The target is a BolA/IbaG family iron-sulfur metabolism protein from Gammaproteobacteria.

Target sequence: MDLAQLEAEMRSVLDAETVELQQDGNRLTVRVIAACFVGLNRVKRQQKVYAFLNDFIADGTLHAVSIKALAPEESI

Starting antibody Fv, numbered sequentially along each chain: VH: QVKLVQSGAEVKKPGASVKVSCKASGYIFDDYALAWVRQAPGQGLEWIGEILPPFGIINYAQKFQGRATMTADTSTSTVYMELSSLRSEDTAVYYCARYEDDNDGMGVWGQGTTVTVSS VL: DIQMTQSPSSLSASVGDRVTITCQASQDVYSNLNWYQQKPGKAPKLLIYYTSNLASGVPSRFSGSGSGTDYTFTISSLQPEDIATYYCQQSFGLPETFGGGTKVEIK

The two are predicted to dock like this:
């Protein structure tokens, strides 16, 4: 799994102002700040991010994913 | 009124399995993630894992990987957590909790289920 | 795993005192830090989420602050009903982890 390529894809597709990926073996933490999250609840935001990760989960590259998806006004 | 109601206390022997239920009411079940958290007697809180019912996504703490199994039944708005190969150190109160819809805090908690593992 | 070191493990204070509890994460949690109150025999109750936001219905005497690895929880004027154990919890990484707890008593 190429983290730089994944970050670039997420940034482009989500039009995100922040994308930070941290991988620890088969665990991934994703922090994303983007306007597309405005008006979405936590589960719907996570669904948008999981769309980039489904293949890695299915092939066993990732076993667990933490997603922190924020609207720009929610970052303190 | 949002509520999480858990199944009753269990007494098990080492090596057995236990399955705890958590029935949700008062909200749209598929819009929220749930967690399982346990507390051994006189000890702090330990996160076991979380389940996102509409996606079938489940994250386990590595410590419980292979022993814990979480499932959801959307038709009854019920989440289950099964823990296998029980040991005395699994004696604890097991809580289900619902994450908030706009933050990562666990804002609604079940009453807890006491699981006692003794020989 | 992200370890959460909570201090002190217990404290005793008078009604009206300012109480401060600290929580240190083993790595940056990017303000994904929550605080819970637990009374004996009860489930935990969320007080503060994302470092400083009060959960619904929580009295304004409770507050939180911090960033990076260092976080603080404050009760501005301790009340008798605040006797409880308080836990910090990080929600940034998996597994989510709790501090060891701080037992607050009235002296």
């Amino acid at each position: 799994m190429d983290l730089a390529q994944l970050e670039a894809e997420m940034r482009s597709v989500l039009d995100a102002e922040t994308v930070e990926l941290q991988q620890d073996g088969n665990r991934l933490t994703v922090r994303v700040i983007a306007a597309c999250f405005v008006g979405l609840n936590r589960v719907k935001r996570q669904q948008k991010v999981y769309a980039f990760l489904n293949d890695f989960i299915a092939d066993g590259t990732l076993h667990a994913v933490s997603i922190k998806a924020l609207a720009p006004e929610e970052s303190i | 009124q949002v509520k999480l109601v858990q199944s009753g206390a269990e007494v098990k022997k080492p090596g057995a399995s236990v399955k705890v239920s958590c029935k949700a009411s008062g909200y749209i079940f598929d819009d929220y993630a749930l967690a399982w958290v346990r507390q051994a007697p006189g000890q702090g809180l330990e996160w076991i894992g979380e389940i996102l019912p509409p996606f079938g996504i489940i994250n386990y703490a590595q410590k419980f990987q292979g022993r814990a199994t979480m499932t959801a039944d959307t038709s009854t708005s019920t989440v289950y957590m099964e823990l296998s190969s029980l040991r005395s150190e699994d004696t604890a109160v097991y809580y289900c909790a619902r994450y908030e819809d706009d933050n990562d805090g666990m804002g609604v908690w079940g009453q807890g289920t006491t699981v006692t593992v003794s020989s | 795993d992200i370890q959460m070191t909570q201090s002190p493990s217990s404290l005793s204070a008078s009604v009206g005192d300012r109480v401060t509890i600290t929580c240190q994460a083993s790595q940056d949690v990017y303000s994904n830090l929550n605080w819970y109150q637990q009374k004996p025999g009860k489930a935990p109750k969320l007080l503060i989420y994302y470092t400083s936001n009060l959960a619904s219905g929580v009295p304004s005497r409770f507050s939180g602050s911090g960033s990076g690895t260092d976080y603080t929880f404050t009760i501005s004027s301790l009340q008798p009903e605040d006797i409880a154990t308080y836990y910090c919890q990080q929600s940034f990484g998996l597994p989510e982890t709790f501090g060891g707890g701080t037992k607050v008593e009235i002296k």

All structures and outcomes here are computed predictions, not laboratory measurements.

## Design 1

The variant with aspartate in place of heavy Glu50 and methionine in place of light Pro95 is predicted to bind far less avidly than the starting reference. Glu50 forms a salt bridge with the target's Arg42, while Pro95 only grazes its Arg27. Aspartate has less reach, and losing proline could loosen the light CDR3 loop, but no reliable pose emerges to test either idea.

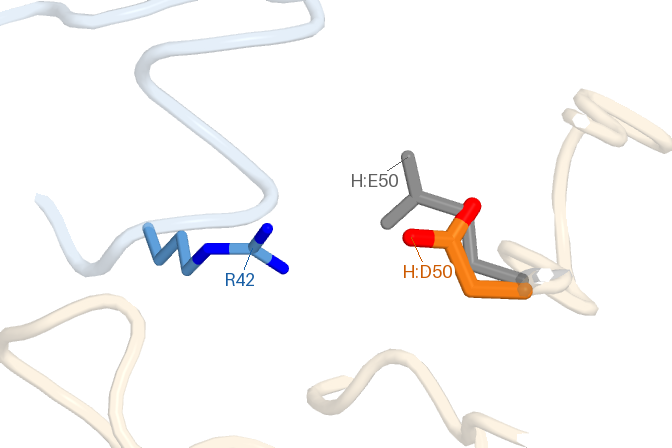
Aspartate in place of heavy Glu50, overlaid on the reference pose near target Arg42, with old side chains gray, new ones orange and target residues blue. Dashes in these pictures mark polar contacts in a single prediction; the text goes by what most predictions agree on, which may be fewer bonds.

## Design 2

With valine in place of both light Ser91 and light Leu94, binding is expected to be better. Both positions keep their backbone hydrogen bonds, to the target's Lys68 and Arg27 respectively. Val94 still packs against target Ala64 and Ser66 but leaves Val65. The contacts don't explain the gain, though valine's preference for an extended backbone might help. This becomes the reference.

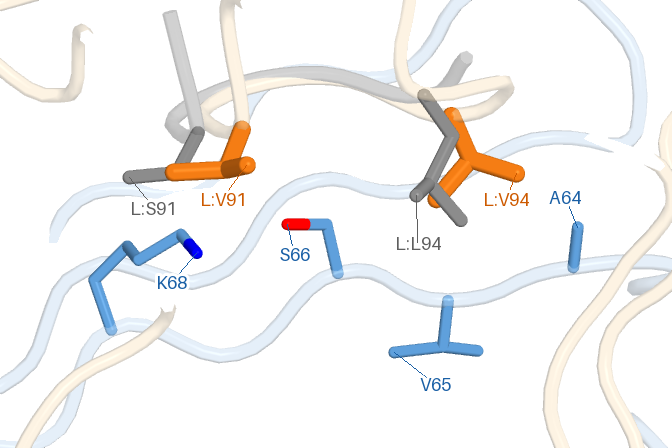
Valines in place of light Ser91 and Leu94, with target Ala64, Val65, Ser66 and Lys68.

## Design 3

If the binder takes aspartate in place of heavy Asn103 and tyrosine in place of light Val91, the complex is predicted to form far less readily. Asn103 only brushes the target's Arg42, whereas Val91 hydrogen-bonds through its backbone to Lys68. A large ring might crowd that close approach, though the variant's placement is too uncertain to tell.

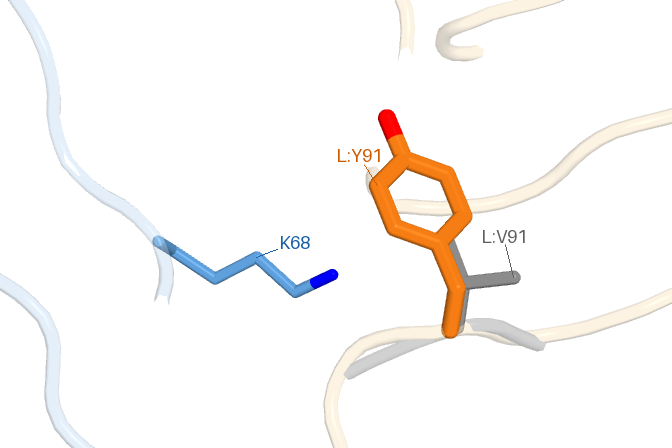
Tyrosine in place of light Val91, overlaid on the reference pose near target Lys68.

## Design 4

A variant with tyrosine in place of heavy Phe55, glutamate in place of heavy Tyr99 and threonine in place of light Gln27 is predicted to bind much less avidly. In the reference, Phe55 lies against the target's Val43 and Gln47, Tyr99 against Arg42, and Gln27 just reaches Gln22. Glutamate complements arginine's charge but gives up the ring's broad surface. Without a dependable pose, that is only one possible cause.

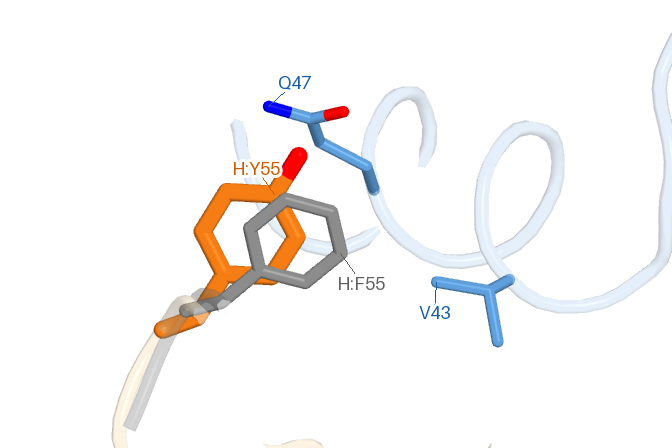
Tyrosine in place of heavy Phe55, overlaid on the reference pose near target Val43 and Gln47.

## Design 5

With phenylalanine in place of heavy Asp30, serine in place of heavy Asp31 and tyrosine in place of light Asn32, binding is expected to be far poorer. The aspartates sit at the rim near the target's Val43, and Asn32 rests on its Lys68. Added bulk or lost negative charge could matter, but the model cannot place this variant convincingly.

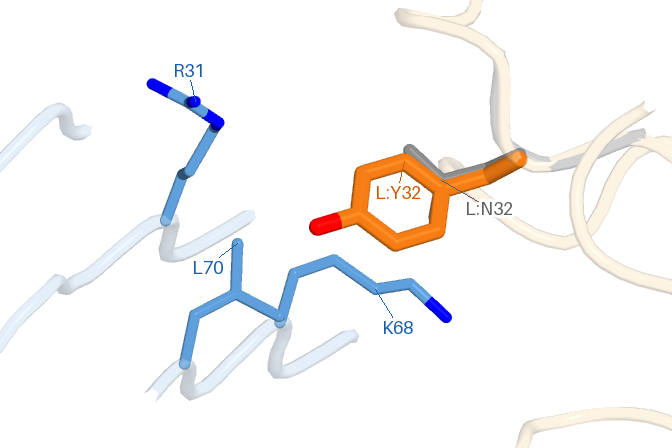
Tyrosine in place of light Asn32, overlaid on the reference pose near target Arg31, Lys68 and Leu70.

## Design 6

Given phenylalanine in place of heavy Leu52, aspartate in place of heavy Asn103 and proline in place of light Asn32, the complex is expected to form much less readily. Phe52 keeps leucine's contact with the target's Gln46 and adds Val43. Asp103 grazes target Asn41 instead of Arg42, and Pro32 lets go of Lys68. These modest differences hardly explain the drop, although proline might distort the light CDR1 loop.

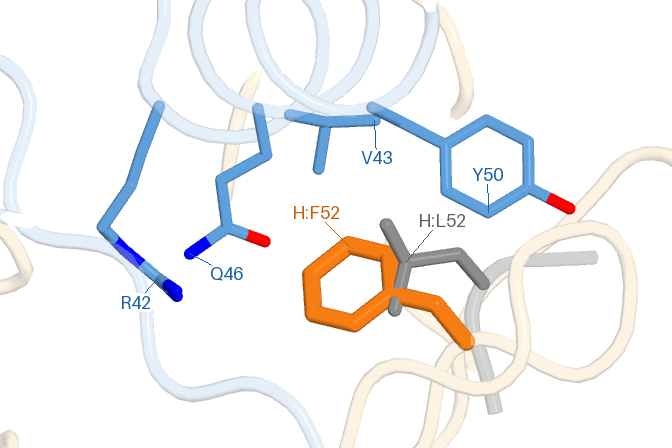
Phenylalanine in place of heavy Leu52, with target Arg42, Val43, Gln46 and Tyr50.

## Design 7

The variant with tyrosine in place of heavy Phe55 and threonine in place of light Asn32 is predicted to bind about as well as the reference. Tyr55 still covers the target's Val43 and Gln47, and Thr32 still meets Lys68. Heavy Leu52 picks up target Val43 and light Val91 packs against Lys68, without clear benefit, so the reference stays. Tyr55 looks tolerated, which points toward the other changes in design 4.

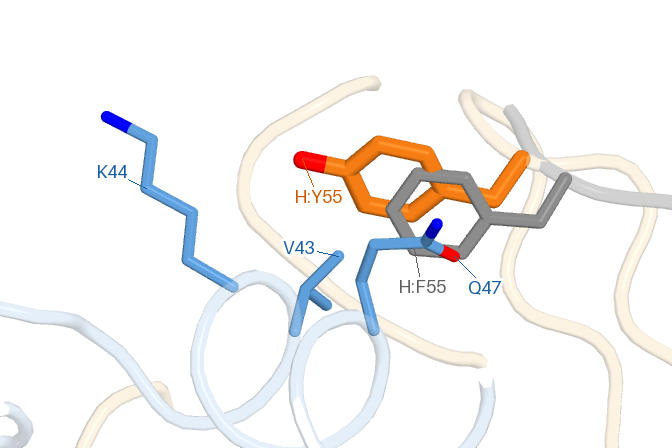
Tyrosine in place of heavy Phe55, with target Val43, Lys44 and Gln47.

## Design 8

If the heavy chain gets leucine in place of Asp30, phenylalanine in place of Tyr99 and serine in place of Asp104, binding is expected to be far poorer. Leu30 stays peripheral and Phe99 keeps the packing on the target's Arg42, but Ser104 loses aspartate's salt bridges to Arg42 and Lys68, a plausible cause.

The binder shifts. Despite some new packing, it loses the hydrogen bonds from heavy Asn59 to target Val65 and heavy Asp101 to target Arg42, plus light Asp1's salt bridge to target Arg27.

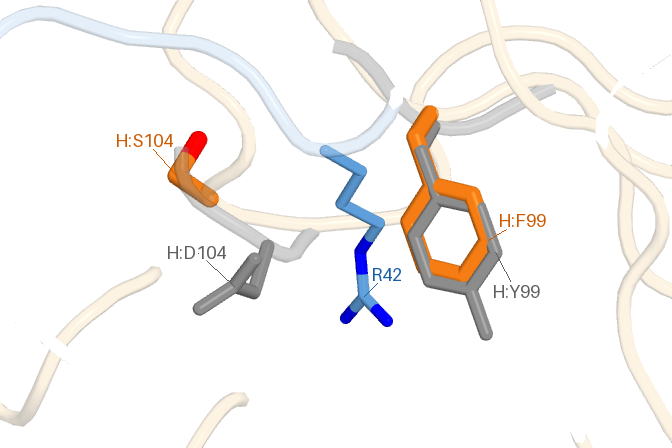
Serine in place of heavy Asp104 and phenylalanine in place of heavy Tyr99 near target Arg42, with the old binder overlaid on the new pose.

## Design 9

With valine in place of heavy Leu52, glutamate in place of heavy Asp104 and tyrosine in place of light Gln27, the complex is predicted to form far less readily. Val52 trades the target's Gln46 for Val43, and Tyr27 makes no lasting contact. Glu104 pairs with target Arg42 but misses Lys68. The binder shifts again, losing the same Asn59, Asp101 and Asp1 links, so side-chain length may matter at 104 as well as charge.

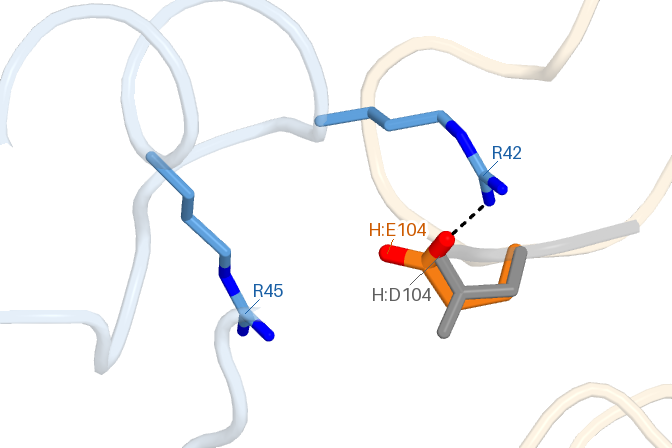
Glutamate in place of heavy Asp104 near target Arg42 and Arg45, with the old binder overlaid on the new pose.

## Design 10

The variant with histidine in place of heavy Asn103, tyrosine in place of heavy Asp104 and isoleucine in place of light Val94 is predicted to bind far less avidly. No trustworthy pose results. Isoleucine is a mild change beside the target's Ala64 and Ser66, and Asn103 has little contact to lose. The likelier problem is a bulky neutral ring replacing the acid that bridges target Arg42 and Lys68.

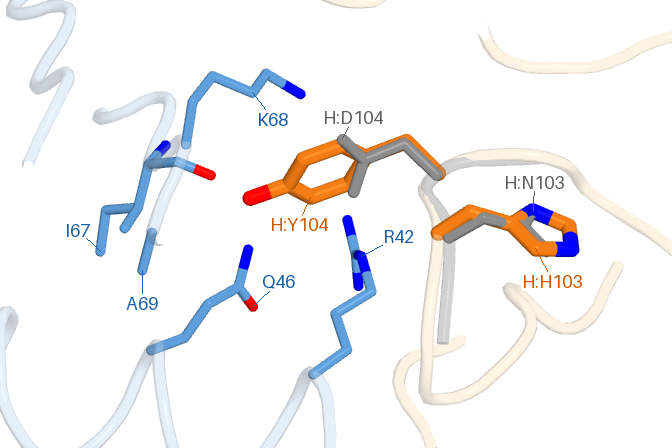
Tyrosine in place of heavy Asp104 and histidine in place of heavy Asn103, overlaid on the reference pose near target Arg42, Gln46 and Lys68.

## Design 11

With isoleucine in place of heavy Leu52, valine in place of heavy Tyr99 and lysine in place of light Val94, binding is expected to be much poorer. The original residues pack against the target's Gln46, Arg42 and Ala64/Ser66, respectively. Valine offers arginine much less surface than a ring does, but the complex is too poorly defined to single out a change.

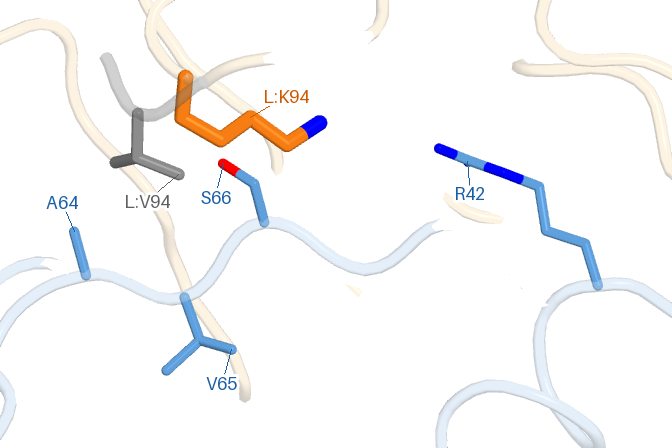
Lysine in place of light Val94, with target Arg42, Ala64, Val65 and Ser66.

## Design 12

If the binder takes leucine in place of both heavy Pro54 and heavy Ile57, and lysine in place of light Val94, the complex is predicted to form far more readily. Proline only skims the target's Val43, whereas Leu54 packs against Val43, Lys44 and Gln47. Leu57 keeps target Tyr50 and adds Val65, while heavy Phe55 spreads onto Gln46 and Tyr50.

Lys94 keeps target Ser66, but loses Ala64 and the Arg27 hydrogen bond and sits near the like-charged Arg42 and Lys68. Heavy Glu50's salt bridge also disappears. Broader nonpolar packing on the helix plausibly outweighs these costs, and Lys94 alone seems not to explain design 11. This is the new reference.

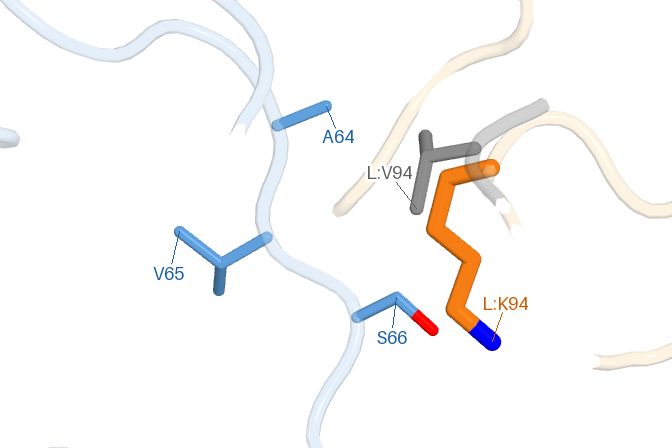
Lysine in place of light Val94, with target Ala64, Val65 and Ser66.

## Design 13

The variant with leucine in place of heavy Asp30, threonine in place of heavy Leu52 and tryptophan in place of light Phe92 is predicted to bind more avidly. Leu30 remains marginal, and Thr52 trades the target's Gln46 for Val43. Trp92 keeps phenylalanine's packing on target Gln22 and Thr29 and its backbone bond to Ser66. It also reaches Arg31 and Lys68 and hydrogen-bonds to Gln22, while light Asn32 leaves Lys68. The larger ring and its NH donor may drive the gain, but all these changes enter the reference together.

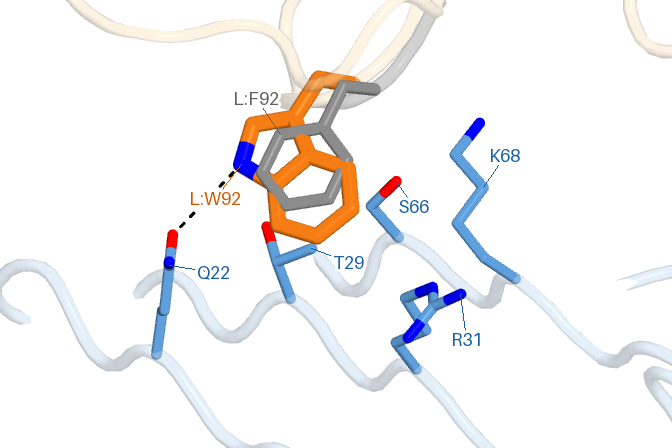
Tryptophan in place of light Phe92, with target Gln22, Thr29, Arg31, Ser66 and Lys68.

## Design 14

With serine in place of heavy Asp31, isoleucine in place of heavy Leu57 and phenylalanine in place of light Trp92, binding is expected to be far poorer, with no credible pose. The reversions alter the packing on the target's Tyr50 and remove the indole that bonds to Gln22. Both restored residues worked in earlier references, though, so losing Asp31 near target Lys44 may also matter.

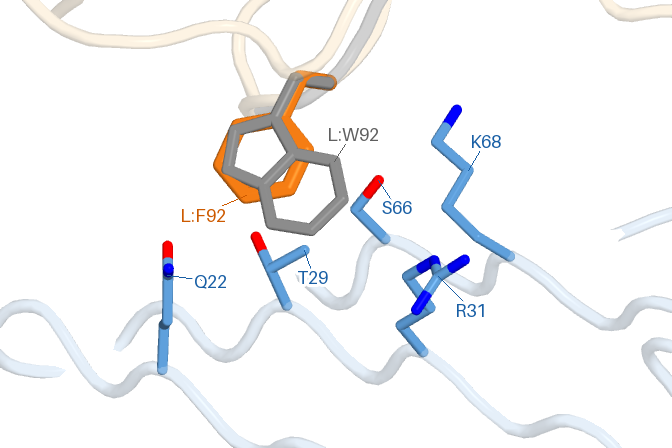
Phenylalanine in place of light Trp92, overlaid on the reference pose near target Gln22, Thr29, Arg31, Ser66 and Lys68.

## Design 15

Given glutamate in place of heavy Tyr99, tyrosine in place of heavy Asn103 and serine in place of light Tyr30, the complex is expected to form less readily. Glu99 forms no salt bridge and, like Tyr103, only grazes the target's Arg42. Ser30 loses tyrosine's hydrogen bond to target Gln22. Light Lys94 gains target Val65, but light Trp92 loses packing on Gln22 and heavy Leu54 on Lys44. Removing the original tyrosines probably weakens both patches.

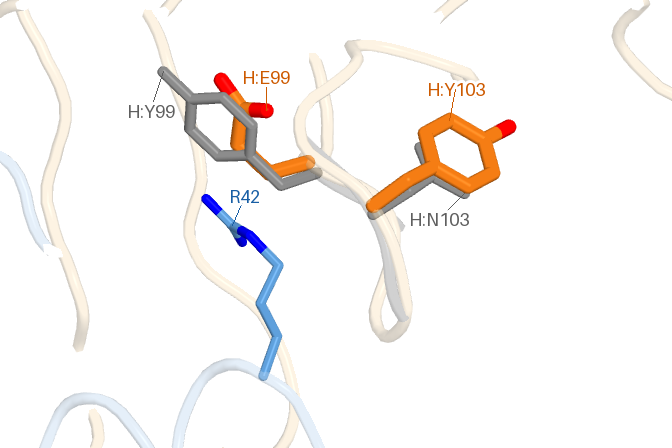
Glutamate in place of heavy Tyr99 and tyrosine in place of heavy Asn103, with target Arg42.

## The resulting design

Design 13 is the best overall, with a confidently modelled interface and much better predicted binding than the start. It carries heavy Leu30, Thr52, Leu54 and Leu57, and light Val91, Trp92 and Lys94.

Final sequence: VH: QVKLVQSGAEVKKPGASVKVSCKASGYIFLDYALAWVRQAPGQGLEWIGEITPLFGLINYAQKFQGRATMTADTSTSTVYMELSSLRSEDTAVYYCARYEDDNDGMGVWGQGTTVTVSS VL: DIQMTQSPSSLSASVGDRVTITCQASQDVYSNLNWYQQKPGKAPKLLIYYTSNLASGVPSRFSGSGSGTDYTFTISSLQPEDIATYYCQQVWGKPETFGGGTKVEIK

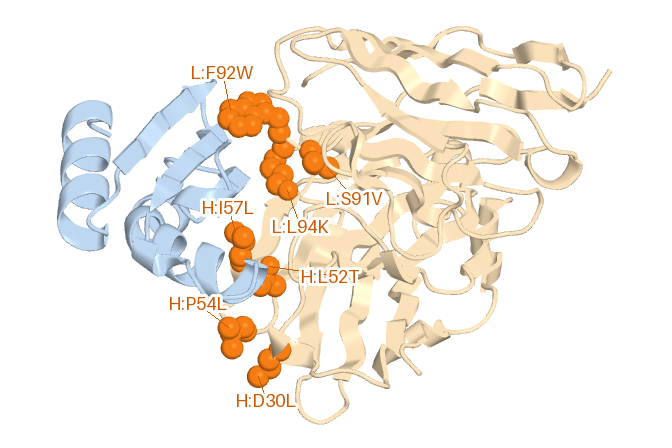
The final complex, with the target pale blue, the binder pale orange and side chains that differ from the start as orange spheres.

## What the target wants

The predictions favor nonpolar coverage of the target helix from Val43 to Tyr50, using leucines at heavy 54 and 57 and an aromatic ring at 55. Around target Arg42, they favor a ring at heavy 99 and a short acid at heavy 104 that also reaches Lys68. On the target's sheet, they favor light Trp92 and Tyr30 by Gln22, with a compact residue at light 91.

The modelled pose also retains hydrogen bonds from light 91 and 92 to target Lys68 and Ser66, and from heavy Asn59 and Asp101 to target Val65 and Arg42, along with light Asp1's salt bridge to Arg27.

The predictions argue against replacing heavy Asp104, removing the ring at heavy 99, or putting tyrosine at light 91 or tyrosine or proline at light 32. Light Lys94 looks tolerated rather than demonstrably helpful. Since every design combines changes, each single-position preference remains an inference.